Side-chain substitutions in a nanobody against a nuclear transport factor 2 family protein

The surface covered by the nanobody comprised a helical stretch of the target, the strands beside it and several adjoining loops, with hydrophobic side chains lying among charged ones. The target was a nuclear transport factor 2 family protein from Actinomycetota, possibly a single domain of it.

Target sequence: MSTRETVDRFLDALGRLEEHEEVDPLVELFADDVRVDTATATDALRGSDGARKLWQEDRELFRSVSSEFRNQVVEGDVAILEWQRTAEGQDGGDLSHPGVTVLEVDGDRIARFAVYFDAARLHVRKPG

Starting nanobody (VHH): EVQLVESGGGLVQAGGSLRLSCVASGITDPGNPMAWYRQPPGNERDWVATIGLLSAISADSVKGRFTVSRDNAKNTLYLQMNSLEPEDTATYYCWDKEDDIWGQGTLVTVSS

Residues are numbered sequentially along each chain, not by an antibody scheme. All structures and outcomes were predicted by modelling, and none was tested experimentally. Each design was made from the best one so far, termed the template, and replaced it only if predicted to bind better. Substitutions always refer to the binder, which initially approached the target mainly through its second complementarity-determining region (CDR2).

1. Introducing Ala56→Leu into the binder greatly increased its predicted affinity for the target. The alanine in CDR2 had only grazed target Leu95 and Phe117, whereas leucine packed against target Ala119 and Leu122. The longer side chain probably buried hydrophobic surface that a methyl group could not reach. This design became the template.

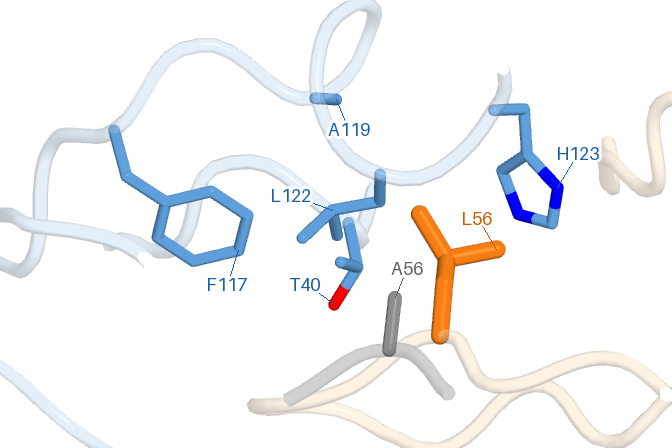
Ala56→Leu near target Phe117, Ala119 and Leu122, with the old side chain gray, the new one orange and target residues blue. Here and below, any dashes link polar atoms that lie close in one sampled model; the discussion ignores those that don't recur across predictions.

2. Predicted binding after Ser55→Lys was much weaker. The CDR2 serine had hydrogen-bonded to target Asp58 and Arg85 and packed against Phe62. With lysine, the complex could not be modelled with confidence, so no new contacts could be assigned. A long, positively charged side chain may have been hard to accommodate beside the target's arginine.

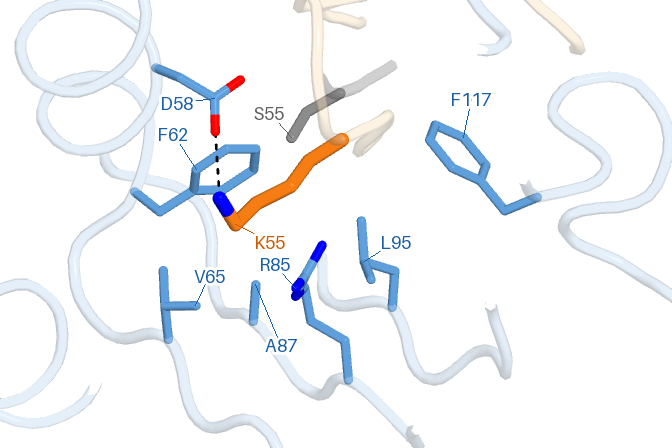
Ser55→Lys with target Asp58, Phe62 and Arg85.

3. Judged against the template, Leu53→Pro + Leu54→Met + Ile57→Leu conferred improved predicted binding. Binder Pro53 kept the backbone hydrogen bonds to target Thr38 and Thr40, while its packing shifted from Leu45 towards Glu57 and Asp58. Binder Met54 lay against target Thr38, Leu54, Trp55, Asp58 and Phe113, and its backbone bonded to Thr40, Asp58 and Arg85. Binder Leu57 packed on target Phe62 and Leu95. A stiffer loop carrying a flexible hydrophobic side chain may have seated better, although the contributions could not be separated. All three substitutions were carried forward.

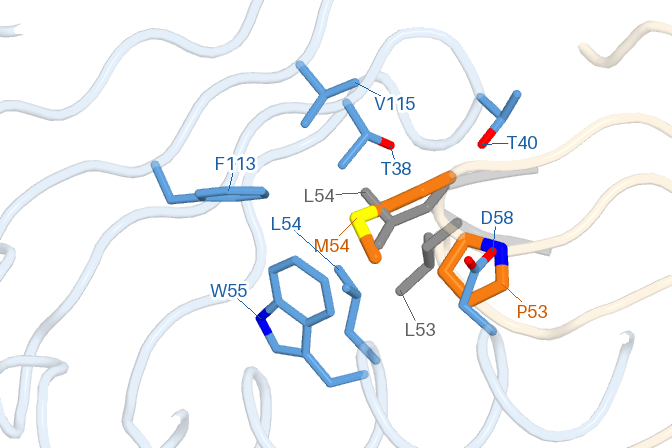
Leu53→Pro and Leu54→Met with target Thr38, Thr40, Leu54, Trp55, Asp58 and Phe113.

4. Introducing Pro33→Arg + Ile51→Arg + Leu56→Ala sharply decreased the predicted affinity. Binder Arg33, in CDR1, formed a salt bridge with target Glu60, and binder Arg51 moved from target Thr40 to Phe117. However, Ala56 gave up the packing on target Ala119 and Leu122, and CDR2 lost backbone hydrogen bonds to Thr38 and Thr40. Reversing the first gain probably accounted for part of the decline.

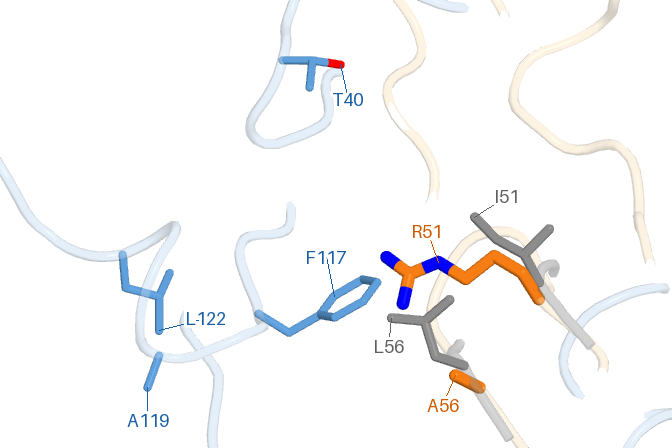
Ile51→Arg and Leu56→Ala with target Thr40, Phe117, Ala119 and Leu122.

5. Binding after Ser55→Asn was predicted to be far weaker. Asparagine still hydrogen-bonded to target Asp58 and Arg85 and packed on Phe62, but its backbone bond to Asp58 disappeared, as did that from binder Met54 to Arg85. The larger amide may have displaced the loop, so that keeping the same polar partners was not enough.

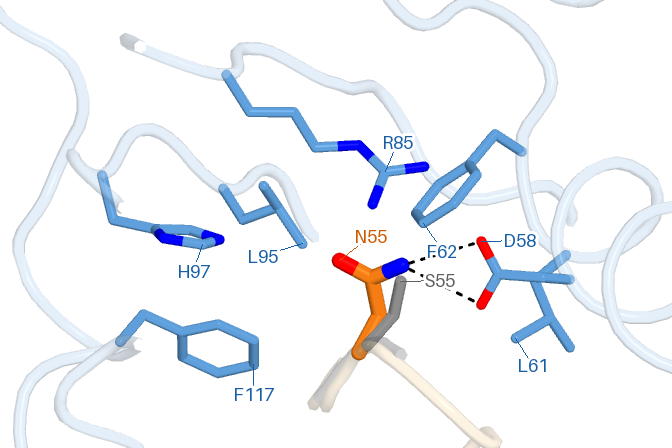
Ser55→Asn with target Asp58, Phe62 and Arg85.

6. Relative to the template, Pro53→Tyr + Met54→Phe conferred greatly diminished binding in the model. Binder Tyr53 added hydrogen bonds to target Lys53 and Glu57, and binder Phe54 kept the methionine's packing partners while also reaching Val115. Yet the backbone at position 54 no longer bonded to target Thr40 or Arg85. The aromatic pair may have been too bulky for the loop to sit closely.

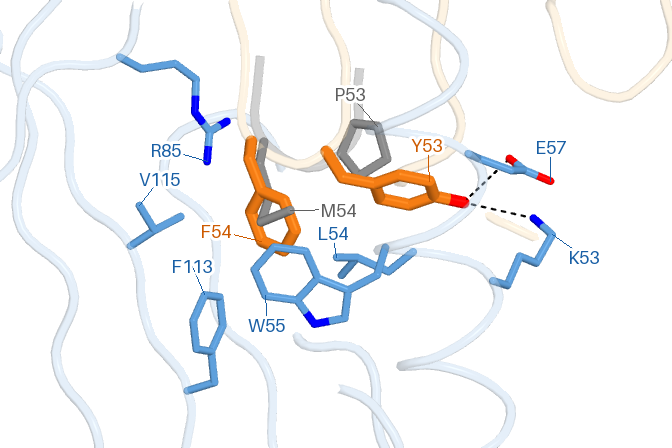
Pro53→Tyr and Met54→Phe with target Lys53, Trp55, Glu57, Arg85 and Val115.

7. Introducing Asp29→Asn + Leu56→Phe markedly lowered the computed affinity. Removing the charge at CDR1 position 29 abolished its salt bridge with target Lys53. Binder Phe56 still packed on target Ala119 and Leu122 but left Thr40, and hydrogen bonds from binder Met54 and Ser55 were lost. Either the missing charge or the larger ring could have been responsible.

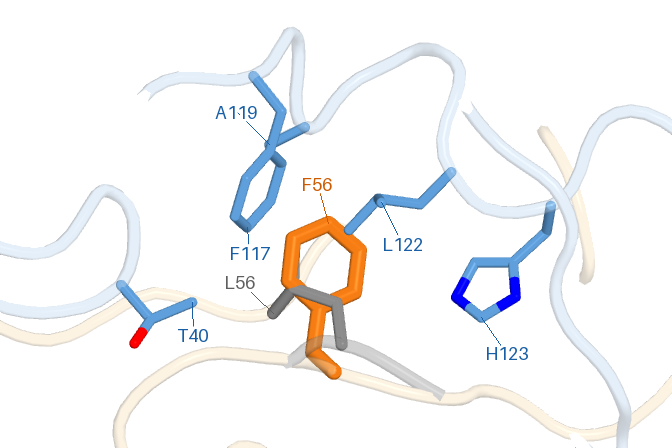
Leu56→Phe with target Thr40, Ala119 and Leu122.

8. Predicted binding after Ile51→Glu was weaker. Both side chains packed on target Thr40, but with glutamate, binder Met54 and Arg70 lost their hydrogen bonds to that threonine, and the backbone of binder Ser55 its bond to target Asp58. A carboxylate without a charged partner may have unsettled the base of CDR2.

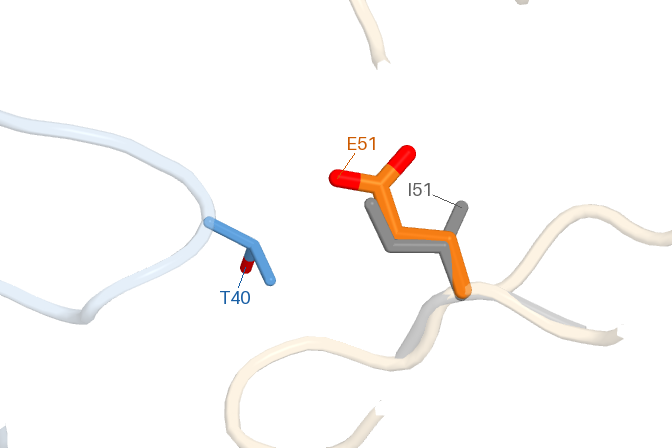
Ile51→Glu with target Thr40.

9. Judged against the template, Gly31→Ile + Ser55→Ala improved predicted binding. In CDR1, where glycine had made only marginal contact, isoleucine packed on target Leu45, Lys53, Leu54 and Glu57. Alanine surrendered the serine's hydrogen bonds to target Asp58 and Arg85 and touched its surroundings only lightly, while binder Lys97 in CDR3 gained a salt bridge with target Glu57. The serine hydroxyl was thus dispensable in this combination, perhaps offset by the new packing. Both substitutions entered the template.

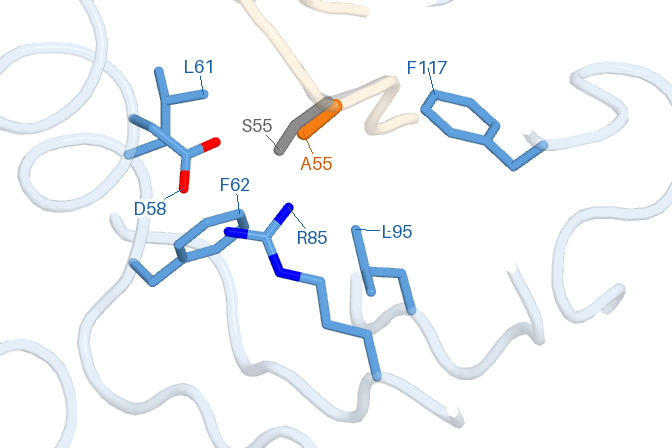
Ser55→Ala with target Asp58, Phe62 and Arg85.

10. Introducing Gly52→Ser + Met54→Leu decreased the modelled affinity. Binder Ser52 preserved the backbone hydrogen bond to target Thr40. Binder Leu54 lost its own bond to that residue and packed on target Val115 in place of Phe113. Branched leucine may have fitted this hollow less well than methionine, although an effect of the serine on loop shape could not be excluded.

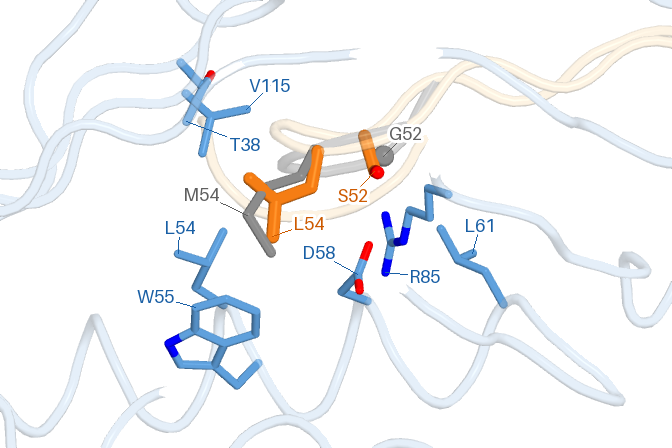
Gly52→Ser and Met54→Leu with target Thr38, Trp55, Arg85 and Val115.

11. Binding after Ile31→Val + Gly52→Leu + Leu56→Phe was expected to be much weaker. The original residues had packed on the target helix, bonded to target Thr40 and covered target Ala119 and Leu122, respectively. No reliable arrangement of the new complex emerged, which left the cause unresolved. Crowding where leucine replaced glycine was one possibility.

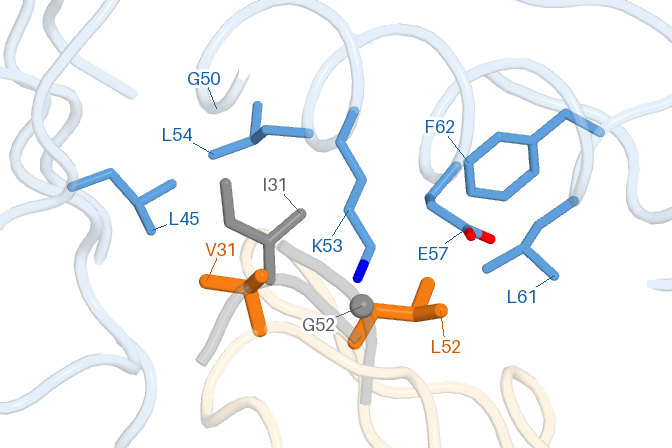
Ile31→Val and Gly52→Leu with target Leu45, Lys53, Leu54 and Glu57.

12. Compared with the template, Pro53→Arg + Ala55→Val conferred substantially poorer predicted binding. The arginine formed a salt bridge with target Glu57, but it lay near the like charge of target Lys53 and lacked the proline's backbone bonds to Thr38 and Thr40. Valine packed on target Phe62 and Leu95, while binder Ile31 lost contact with target Lys53 and Leu54. The new interactions apparently did not repay the disturbance to both loops.

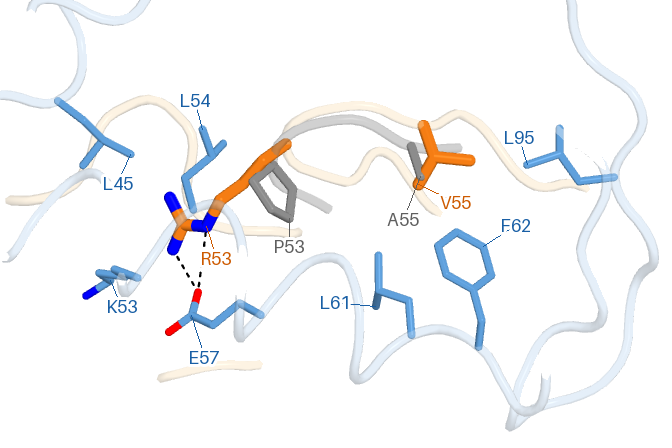
Pro53→Arg and Ala55→Val with target Lys53, Glu57, Phe62 and Leu95.

13. Introducing Asn32→Ser + Ser58→Tyr increased the predicted affinity. Binder position 32 only brushed target Lys53, both before and after. At position 58, serine had scarcely reached target Gly93, whereas tyrosine packed on Leu122, extending the hydrophobic contact made by binder Leu56. The tyrosine was therefore the likelier contributor, though it was not tested alone. Both substitutions were retained.

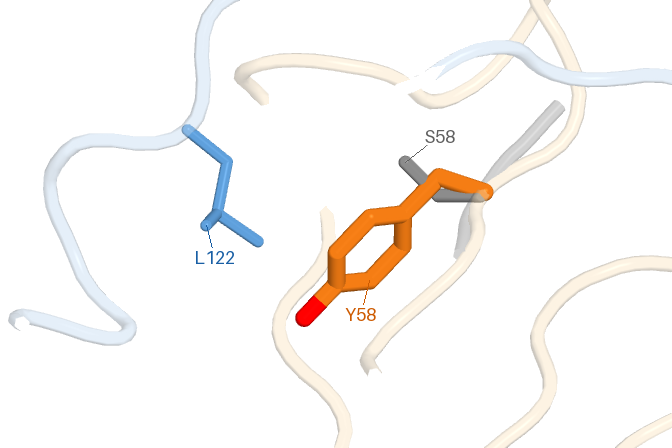
Ser58→Tyr with target Leu122.

14. Modelled binding after Thr50→Asp + Leu57→Val was far weaker. The aspartate packed on target Leu61 but brought a negative charge close to target Asp91. The shorter valine kept target Phe62 while exchanging Gly89 and Leu95 for Gly93, and the salt bridge from binder Lys97 to target Glu57 was lost. Repulsion and poorer hydrophobic filling may both have contributed.

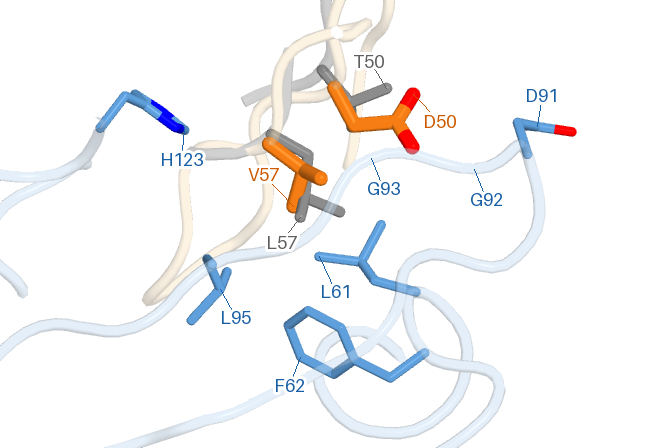
Thr50→Asp and Leu57→Val with target Leu61, Phe62, Asp91 and Leu95.

15. Judged against the template, Ile51→Leu + Pro53→Gln greatly diminished predicted binding. Leucine packed on target Thr40 as isoleucine had. Glutamine hydrogen-bonded to target Thr38 and Thr40, but the proline's backbone bonds and its packing on Glu57 and Asp58 were gone. Binder Met54 also lost its packing on Thr38 and its bond to Thr40, suggesting that side-chain bonds were a poor replacement for close backbone pairing.

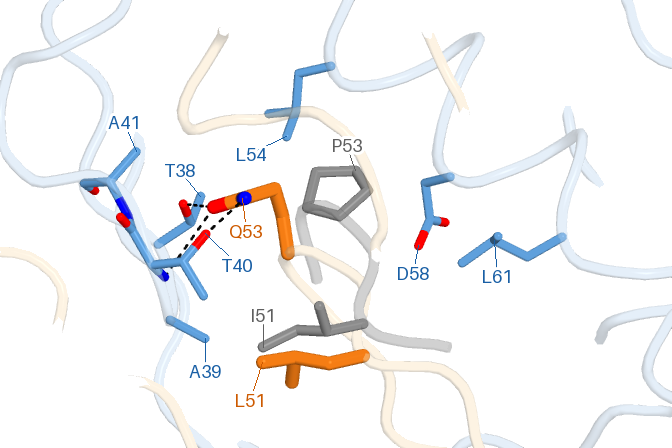
Ile51→Leu and Pro53→Gln with target Thr38, Thr40, Leu54 and Asp58.

16. Introducing Pro53→Val + Ala55→Leu caused a large fall in predicted affinity. Proline had held the backbone against target Thr38 and Thr40, and alanine had rested on target Phe62. The new complex was too uncertain for its contacts to be interpreted. The result was consistent with limited room at binder position 55, but did not isolate it.

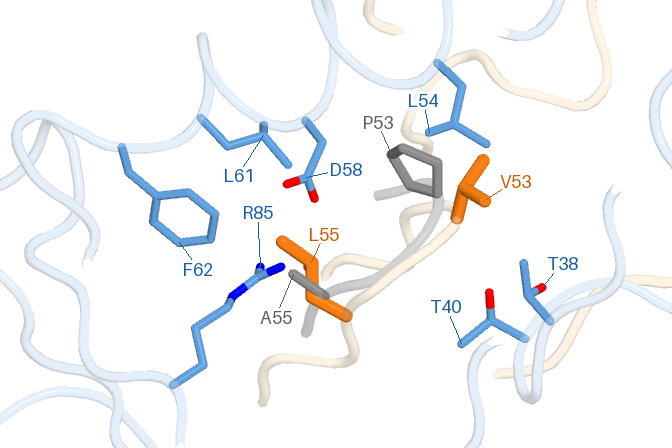
Pro53→Val and Ala55→Leu with target Thr38, Thr40, Phe62 and Arg85.

17. Predicted binding after Pro53→Leu + Met54→Leu + Tyr58→Ser, which restored three starting residues, was much weaker. Binder Leu53 kept the backbone bonds to target Thr38 and Thr40 but no longer packed on Glu57 or Asp58. Binder Leu54 lost target Phe113 and the backbone bonds to Thr40 and Arg85, and binder Ser58 fell short of target Leu122. These losses supported the combined value of the residues replaced.

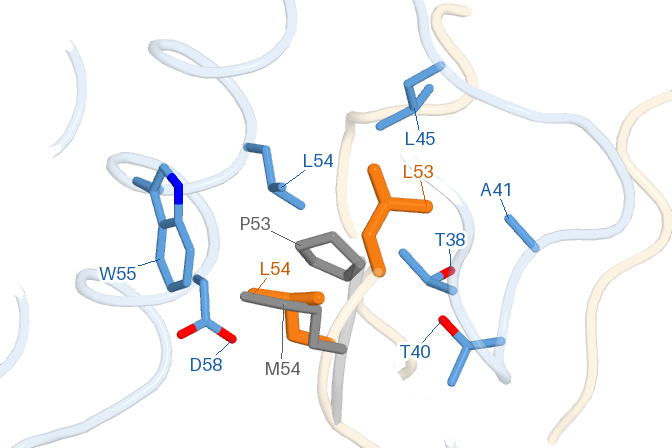
Pro53→Leu and Met54→Leu with target Thr38, Thr40, Trp55 and Asp58.

Design 13 was the best overall, with a confidently modelled interface and predicted binding far stronger than that of the starting nanobody. It carried Gly31→Ile + Asn32→Ser + Leu53→Pro + Leu54→Met + Ser55→Ala + Ala56→Leu + Ile57→Leu + Ser58→Tyr.

Final sequence: EVQLVESGGGLVQAGGSLRLSCVASGITDPISPMAWYRQPPGNERDWVATIGPMALLYADSVKGRFTVSRDNAKNTLYLQMNSLEPEDTATYYCWDKEDDIWGQGTLVTVSS

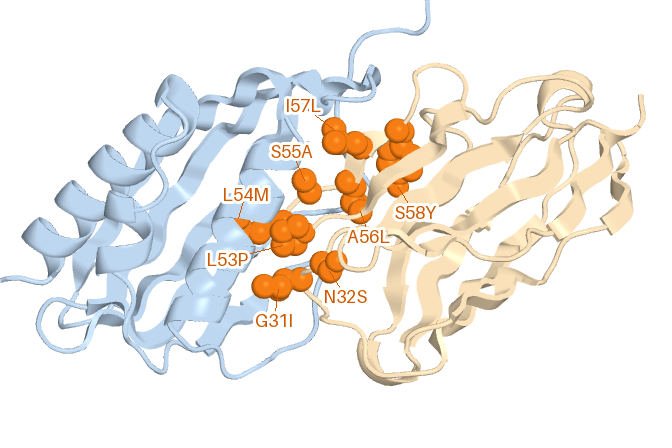
The final complex, with the target pale blue, the binder pale orange and side chains that differ from the start as orange spheres.

Overall, the predictions favored a largely hydrophobic CDR2 whose backbone paired with target Thr38 and Thr40. The preferred binder had isoleucine at position 51, glycine at 52, proline at 53 and a flexible methionine at 54, the last reaching target Trp55 and Phe113. Position 55 suited a small residue, alanine or serine. Leu56, the only gain isolated by a single substitution, covered target Ala119 and Leu122 with help from Tyr58, while Leu57 met target Phe62 and Leu95. At the edge, binder Ile31 packed on the target helix, Asp29 and Glu98 paired with target Lys53, and Lys97 paired with target Glu57 and Glu60.

The predictions disfavored larger side chains at binder position 55 and a negative charge at 51. On the less direct evidence of combined substitutions, they also disfavored replacing Gly52 or Pro53, phenylalanine at 54 or 56, and an acid near target Asp91. Added salt bridges or side-chain hydrogen bonds generally did not compensate for loosening the CDR2 backbone from the target.